# Designing a minibinder against a bacterial DNA methyltransferase

A phenylalanine on one of the target's helices offers a broad, greasy ring to an approaching binder. The target is a bacterial methylated-DNA--protein-cysteine methyltransferase, a DNA repair protein, and the binder is a helical miniprotein of 68 residues. All structures and outcomes here are computed, not measured.

Target sequence: MACARQLKEYFDGTRRHFDLPLGPRGTEFQLRVWEALTQIPYGQTRSYRDIALAIGKPTAVRAVGAANGRNPLPIVVPCHRVIGSDGSLTGFAGGLEAKTRLLQLEGSLI

Starting binder: MMEKLLKEFKSFVKKEDYKGVMKVLQRAMVAALDLVGNGTITDKDYEDFAEILLLYSEFLQKHPEYNQ

Backbone model:
């Protein structure tokens, strides 16, 4: 299974980008948010506000958070890389513990 | 064990129990990280975890009412 192999490579530290045939269905807004998530490099983070600005919807920060939590494929589409402007960790479907540990794995959180 | 979590995940998906699905997803994430961290994760564990993620994606997109 390609997904399993790429997850193994990600956790081994040899993969920083997923190459899987994604075809998520969602609203136009959700699709724009999820696409913006894929642009966040491994080892970096963005705020919810950064994502809102990137999709041209600067007043939609709360809605970006909701779309981030509705990400159809966590890890593969890196919703864990979006954090609050104050550094707070919220809005990840996999839970706060997993979000913290994924960020630590990537070296973006100490 | 990831196989056990996959079985539980499938059960909650079949029942359309969103809260159960979310609980098992979160447990599976932590379990995968634990197995990676202690060096005991197997290829089968990766297969089962990947299947959980793919089933989650399918479940979430089938149920847009969970957009709240």
């Amino acid at each position: 299974m390609a997904c399993a192999r790429q997850l193994k490579e990600y956790f081994d530290g040899t993969r920083r980008h997923f190459d899987l045939p994604l075809g998520p269905r969602g609203t136009e807004f959700q699709l724009r948010v999820w696409e913006a998530l894929t642009q966040i490099p491994y080892g970096q983070t963005r705020s919810y506000r950064d994502i809102a600005l990137a999709i041209g919807k600067p007043t939609a920060v709360r809605a970006v958070g909701a779309a981030n939590g509705r990400n159809p494929l966590p890890i593969v589409v890196p919703c864990h890389r979006v954090i609050g402007s104050d550094g707070s960790l919220t809005g990840f479907a996999g839970g706060l513990e997993a979000k913290t540990r994924l960020l630590q794995l990537e070296g973006s959180l100490i | 064990m990831m196989e056990k979590l996959l079985k539980e995940f499938k059960s909650f998906v079949k029942k359309e129990d969103y809260k159960g699905v979310m609980k098992v997803l979160q447990r599976a994430m932590v379990a995968a990280l634990d197995l990676v961290g202690n060096g005991t994760i197997t290829d089968k564990d990766y297969e089962d975890f990947a299947e959980i993620l793919l089933l989650y994606s399918e479940f979430l997109q089938k149920h847009p009412e969970y957009n709240q």

The binder's second helix lies along target Ala93 to Arg101, and its third runs from target Lys8 toward Pro72. Both touch that phenylalanine, Phe11. Below, three-letter names denote target residues, while substitutions and spelled-out names belong to the binder. Each design is compared with the parent sequence, the best one so far.

## Design 1

With glutamate 51 to serine and serine 57 to leucine, predicted affinity improves. Position 57, on the third helix, trades a hydrogen bond to the Pro72 backbone for nonpolar contact with Pro24, Pro72 and Leu73. Position 51 only grazes Met1 either way, so the leucine is the likelier cause. Both substitutions enter the parent sequence.

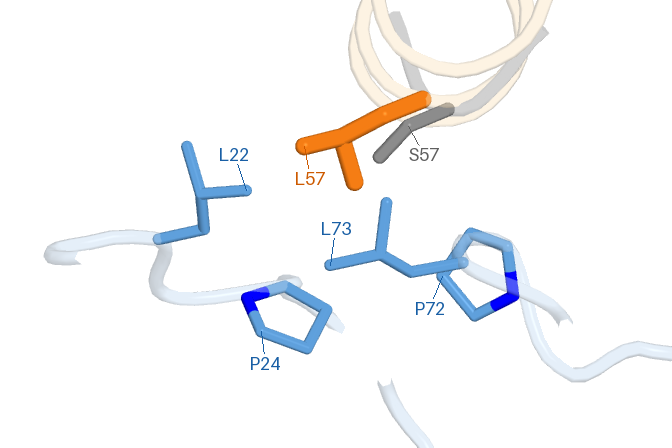
Serine 57 to leucine beside Pro24, Pro72 and Leu73, with the old side chain gray, the new one orange and target residues blue. Throughout, dashed lines are the polar contacts of just the one model drawn; the text counts only contacts that most of the models share.

## Design 2

Glutamine 61 to asparagine and asparagine 67 to proline leave predicted affinity about level. Asparagine 61 keeps a hydrogen bond to the Arg25 backbone and adds one to Gly23. In the tail, proline loses the backbone bond to Gln30, possibly offsetting that gain. Neither is kept.

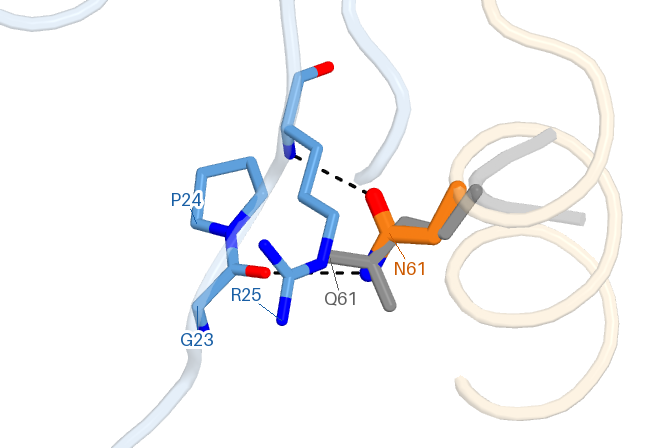
Glutamine 61 to asparagine beside Gly23, Pro24 and Arg25.

## Design 3

Grafting leucine 33 to phenylalanine and tyrosine 56 to phenylalanine onto the parent leaves its modelled grip essentially unchanged. On the second helix, phenylalanine 33 reaches Leu105 but gives up Ala98 and the backbone bond to Arg101. Position 56 still rests on Pro72 and Pro74, suggesting that its hydroxyl adds little. The parent stays.

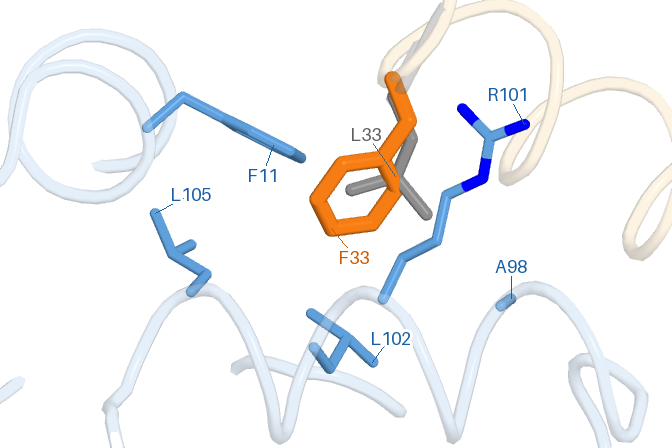
Leucine 33 to phenylalanine near Phe11, Arg101 and Leu105.

## Design 4

Alanine 50 to phenylalanine and leucine 57 to isoleucine sharply reduce predicted binding. Alanine sits close against Cys3 and Ala4, where a ring may not fit, and neighboring binder residues lose their hold on both. Isoleucine, branched nearer the backbone, retains only Leu73. Either could be responsible, and both are dropped.

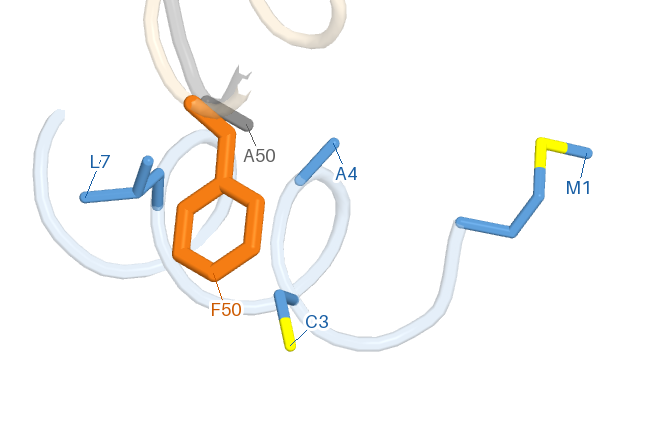
Alanine 50 to phenylalanine near Cys3, Ala4 and Leu7.

## Design 5

After glutamine 61 to asparagine and asparagine 67 to isoleucine, binding is predicted to beat the parent's. Asparagine 61 again bonds to the Gly23 and Arg25 backbones. Isoleucine preserves the backbone bond to Gln30 and settles against Trp34 and Arg70. Only position 67 differs from design 2, so isoleucine outperforms proline there, probably through those contacts. Both substitutions carry forward.

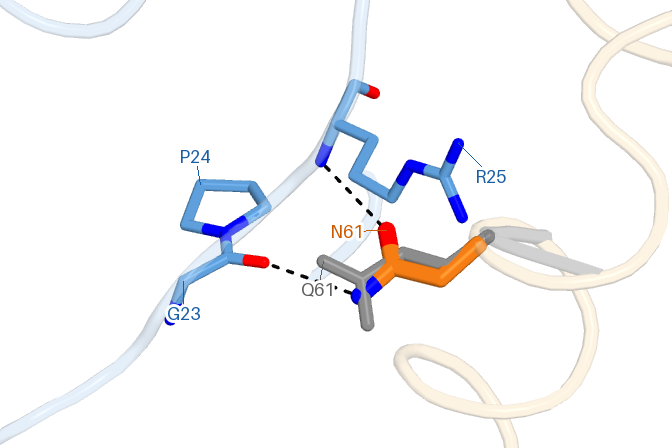
Glutamine 61 to asparagine with Gly23, Pro24 and Arg25.

## Design 6

For methionine 29 to threonine with leucine 54 to phenylalanine, computed affinity declines. The long, flexible methionine spans Ile75, Phe92, Gly94 and Ala98, whereas threonine reaches only Ala98. Phenylalanine 54 exchanges Leu22 for Leu20 and Leu73. Lost packing at 29 is a plausible cause, and the parent stands.

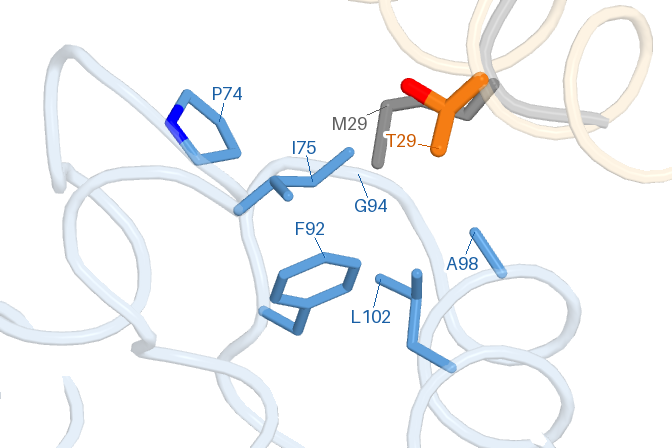
Methionine 29 to threonine among Ile75, Phe92, Gly94 and Ala98.

## Design 7

Glutamine 26 to isoleucine and glutamate 47 to tyrosine greatly diminish predicted affinity. The hydrogen bond from position 26 to the Ala93 backbone disappears, and tyrosine 47 spreads across Ala4, Arg5 and Lys8. The binder shifts, pulling methionine 29 off Ile75 and Phe92. Either substitution might drive that movement, and neither is retained.

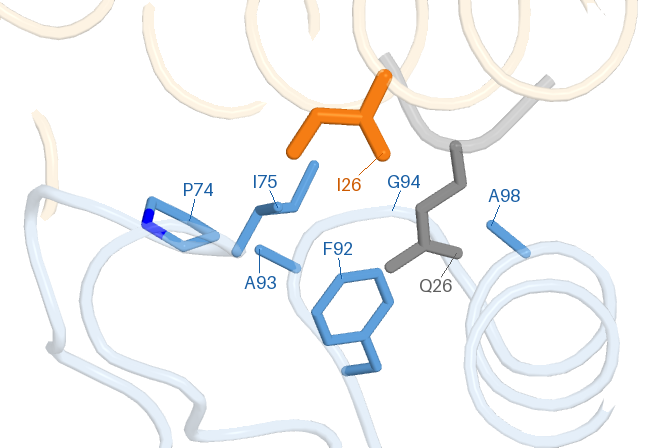
Glutamine 26 to isoleucine near Pro74, Phe92 and Ala93, with the old binder laid onto the new pose.

## Design 8

Adding aspartate 34 to glutamate and leucine 57 to phenylalanine loosens the modelled grip. Glutamate keeps the salt bridge to Arg101 but approaches the like-charged Glu97. Phenylalanine 57 extends to Gly23, while asparagine 61 loses Gly23 and Pro24, as though crowded out. The parent is unchanged.

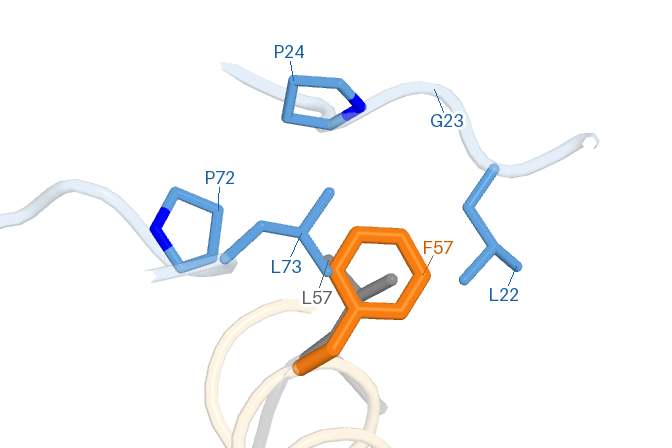
Leucine 57 to phenylalanine beside Gly23, Pro24 and Pro72.

## Design 9

Aspartate 34 to glutamate and tyrosine 46 to leucine do essentially nothing to predicted binding. Leucine covers Leu7, Lys8 and Phe11 as tyrosine did, so a ring seems dispensable there. Glutamate 34 again sits near Glu97, and its apparent tolerance points toward phenylalanine 57 as the problem in design 8. Neither is adopted.

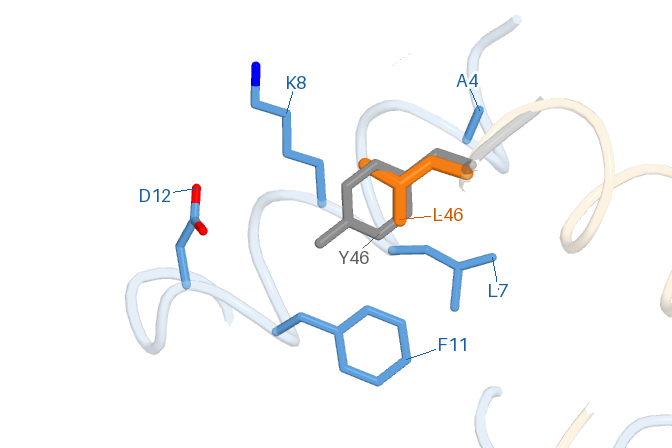
Tyrosine 46 to leucine against Leu7, Lys8 and Phe11.

## Design 10

After methionine 29 to glutamate and tyrosine 56 to tryptophan, predicted binding is worse than the parent's. Glutamate hardly engages the nonpolar patch that methionine filled, a poor setting for a charge. Tryptophan keeps both prolines and adds a hydrogen bond to the Asn71 backbone, so suspicion falls on position 29. Both are discarded.

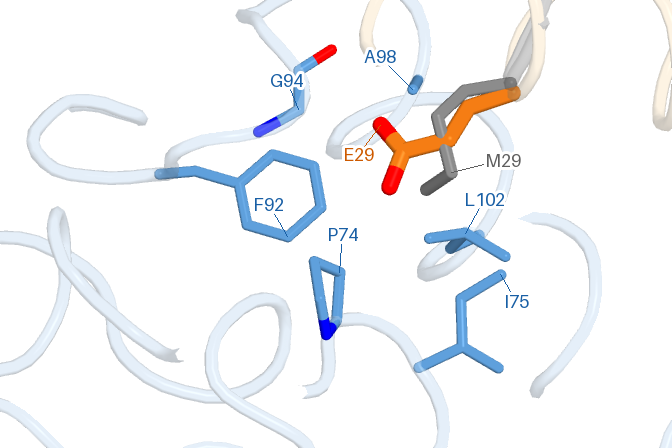
Methionine 29 to glutamate near Ile75, Phe92 and Ala98.

## Design 11

With glutamine 26 to tyrosine and alanine 50 to serine, computed affinity falls. Tyrosine retains a bond to the Ala93 backbone and adds Phe92, while serine gains a bond to the Ala4 backbone. Elsewhere, contacts are both gained and lost, and they do not clearly explain the decline. The parent remains.

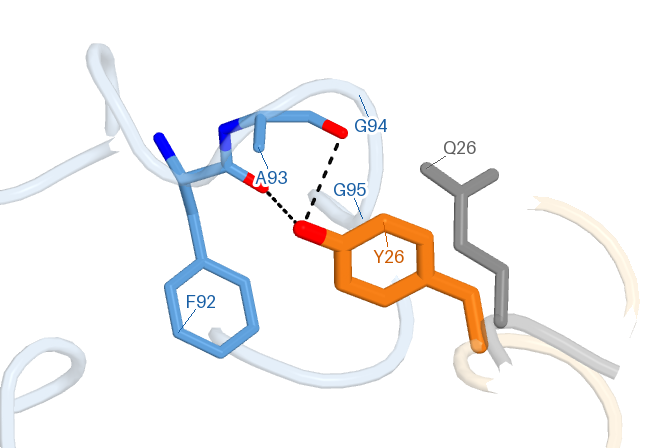
Glutamine 26 to tyrosine beside Phe92, Ala93, Gly94 and Gly95.

## Design 12

Leucine 33 to phenylalanine and leucine 57 to tyrosine lower predicted affinity. Phenylalanine 33 behaves as in design 3, where it appeared harmless. Tyrosine 57 bonds to the Gly23 backbone but leaves Pro72, and asparagine 61 again loses Gly23 and Pro24. A ring at 57 seems to compete with that neighbor. Neither is kept.

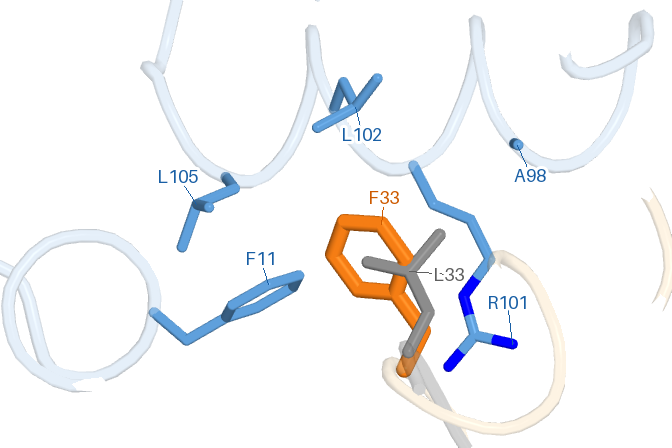
Leucine 33 to phenylalanine beside Phe11, Leu102 and Leu105.

## Design 13

Grafting valine 21 to isoleucine and tyrosine 56 to arginine onto the parent tightens its modelled grip. Arginine gives up Pro74 but hydrogen-bonds to the backbones of Asn71 and Pro72; its long, donor-rich side chain suits exposed loop carbonyls. Position 21 makes no lasting target contact, so arginine probably matters more, though an indirect effect is possible. Both join the parent sequence.

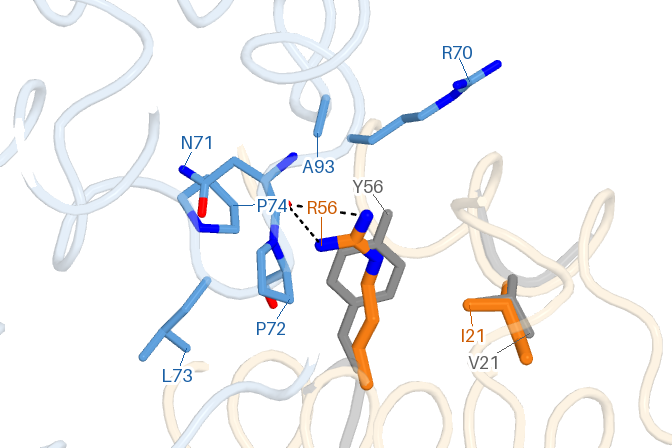
Tyrosine 56 to arginine and valine 21 to isoleucine, with Asn71, Pro72, Pro74 and Ala93.

## Design 14

Leucine 33 to tyrosine and isoleucine 67 to aspartate reduce predicted binding severely. Tyrosine touches only Arg101, abandoning Phe11 and Ala98. Aspartate forms a salt bridge with Arg70 but loses Trp34 and Gln30. The new charge pair apparently cannot repay the packing lost at both sites, and the parent holds.

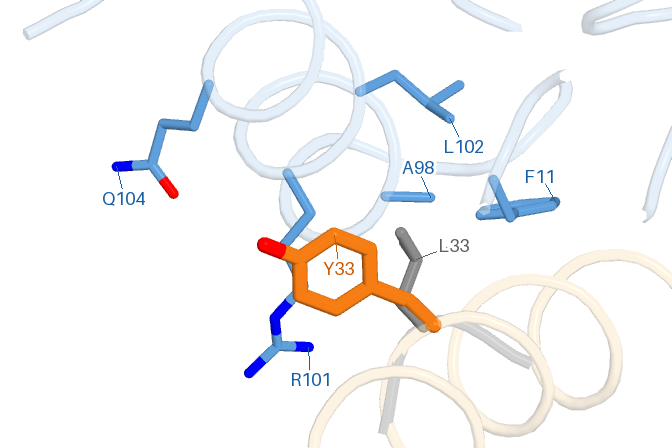
Leucine 33 to tyrosine near Phe11, Ala98 and Arg101.

## Design 15

After leucine 25 to isoleucine and methionine 29 to valine, binding is expected to be weaker than the parent's. Position 25 moves from Ala93 to Pro74, and glutamine 26 loses its bond to Ala93. Valine keeps Ile75 and Ala98 but misses Phe92 and Gly94, suggesting that nonpolar character without length is insufficient. Both are set aside.

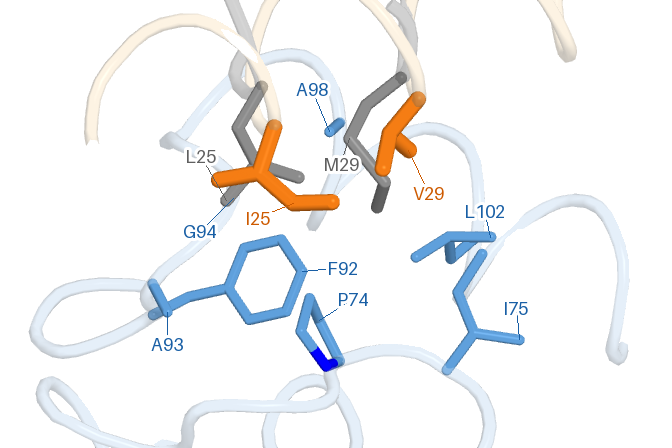
Methionine 29 to valine and leucine 25 to isoleucine near Pro74, Ile75, Phe92 and Ala93.

## Design 16

For leucine 57 to alanine with asparagine 61 to histidine, predicted affinity drops. Alanine cannot reach Leu22 or Pro24. Histidine bonds to Arg25 but forfeits the backbone bonds to it and Gly23. Both changes plausibly weaken the hold on this loop, and neither is kept.

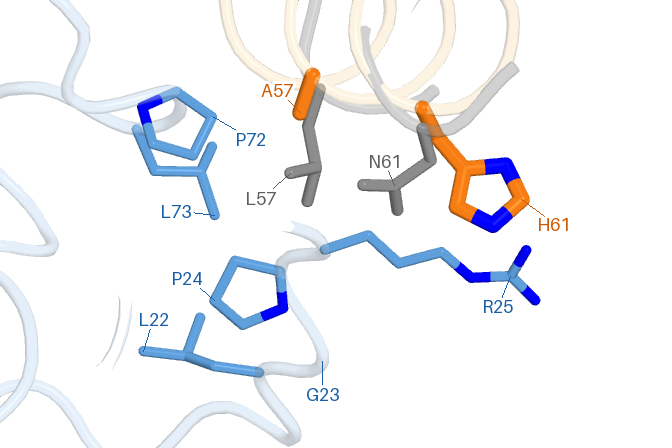
Leucine 57 to alanine and asparagine 61 to histidine near Leu22, Gly23, Pro24 and Arg25.

## The final design

Design 13 is the best overall, with a confidently modelled interface and predicted binding far better than the start's. It carries isoleucine 21, serine 51, arginine 56, leucine 57, asparagine 61 and isoleucine 67.

Final binder: MMEKLLKEFKSFVKKEDYKGIMKVLQRAMVAALDLVGNGTITDKDYEDFASILLLRLEFLNKHPEYIQ

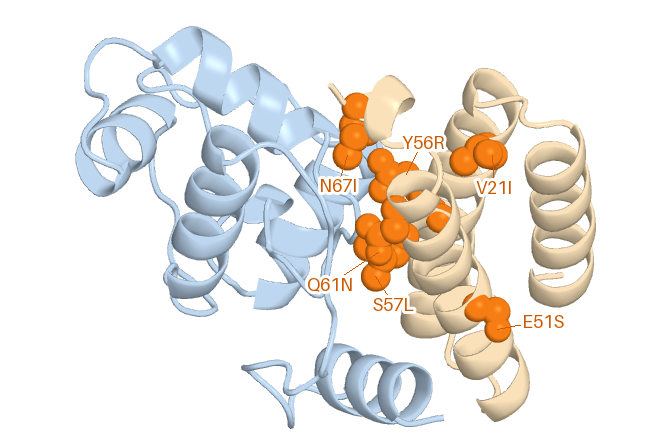
The final complex, with the target pale blue, the binder pale orange and side chains that differ from the start as orange spheres.

## What this target wants

Because substitutions came in pairs, most single-position preferences are inferences. On the second helix, the predictions favor a long nonpolar methionine at 29 against Ile75 and Phe92, and leucine or phenylalanine at 33 against Phe11. Glutamine 26 bonds to the Ala93 backbone, and an acid at 34 pairs with Arg101.

On the third helix, they favor tyrosine or leucine at 46, a small alanine at 50, and leucine at 57 among the target's prolines. Arginine 56 and asparagine 61 supply hydrogen bonds to loop backbones. In the tail, isoleucine 67 provides nonpolar contact with Trp34.

The predictions argue against short or charged side chains at 29, bulk at 50, and rings, isoleucine or alanine at 57. Replacing glutamine 26 also looks risky, as does pairing tyrosine 33 with aspartate 67. An added hydrogen bond or salt bridge is no guarantee of a predicted gain, especially when nonpolar packing is lost alongside it.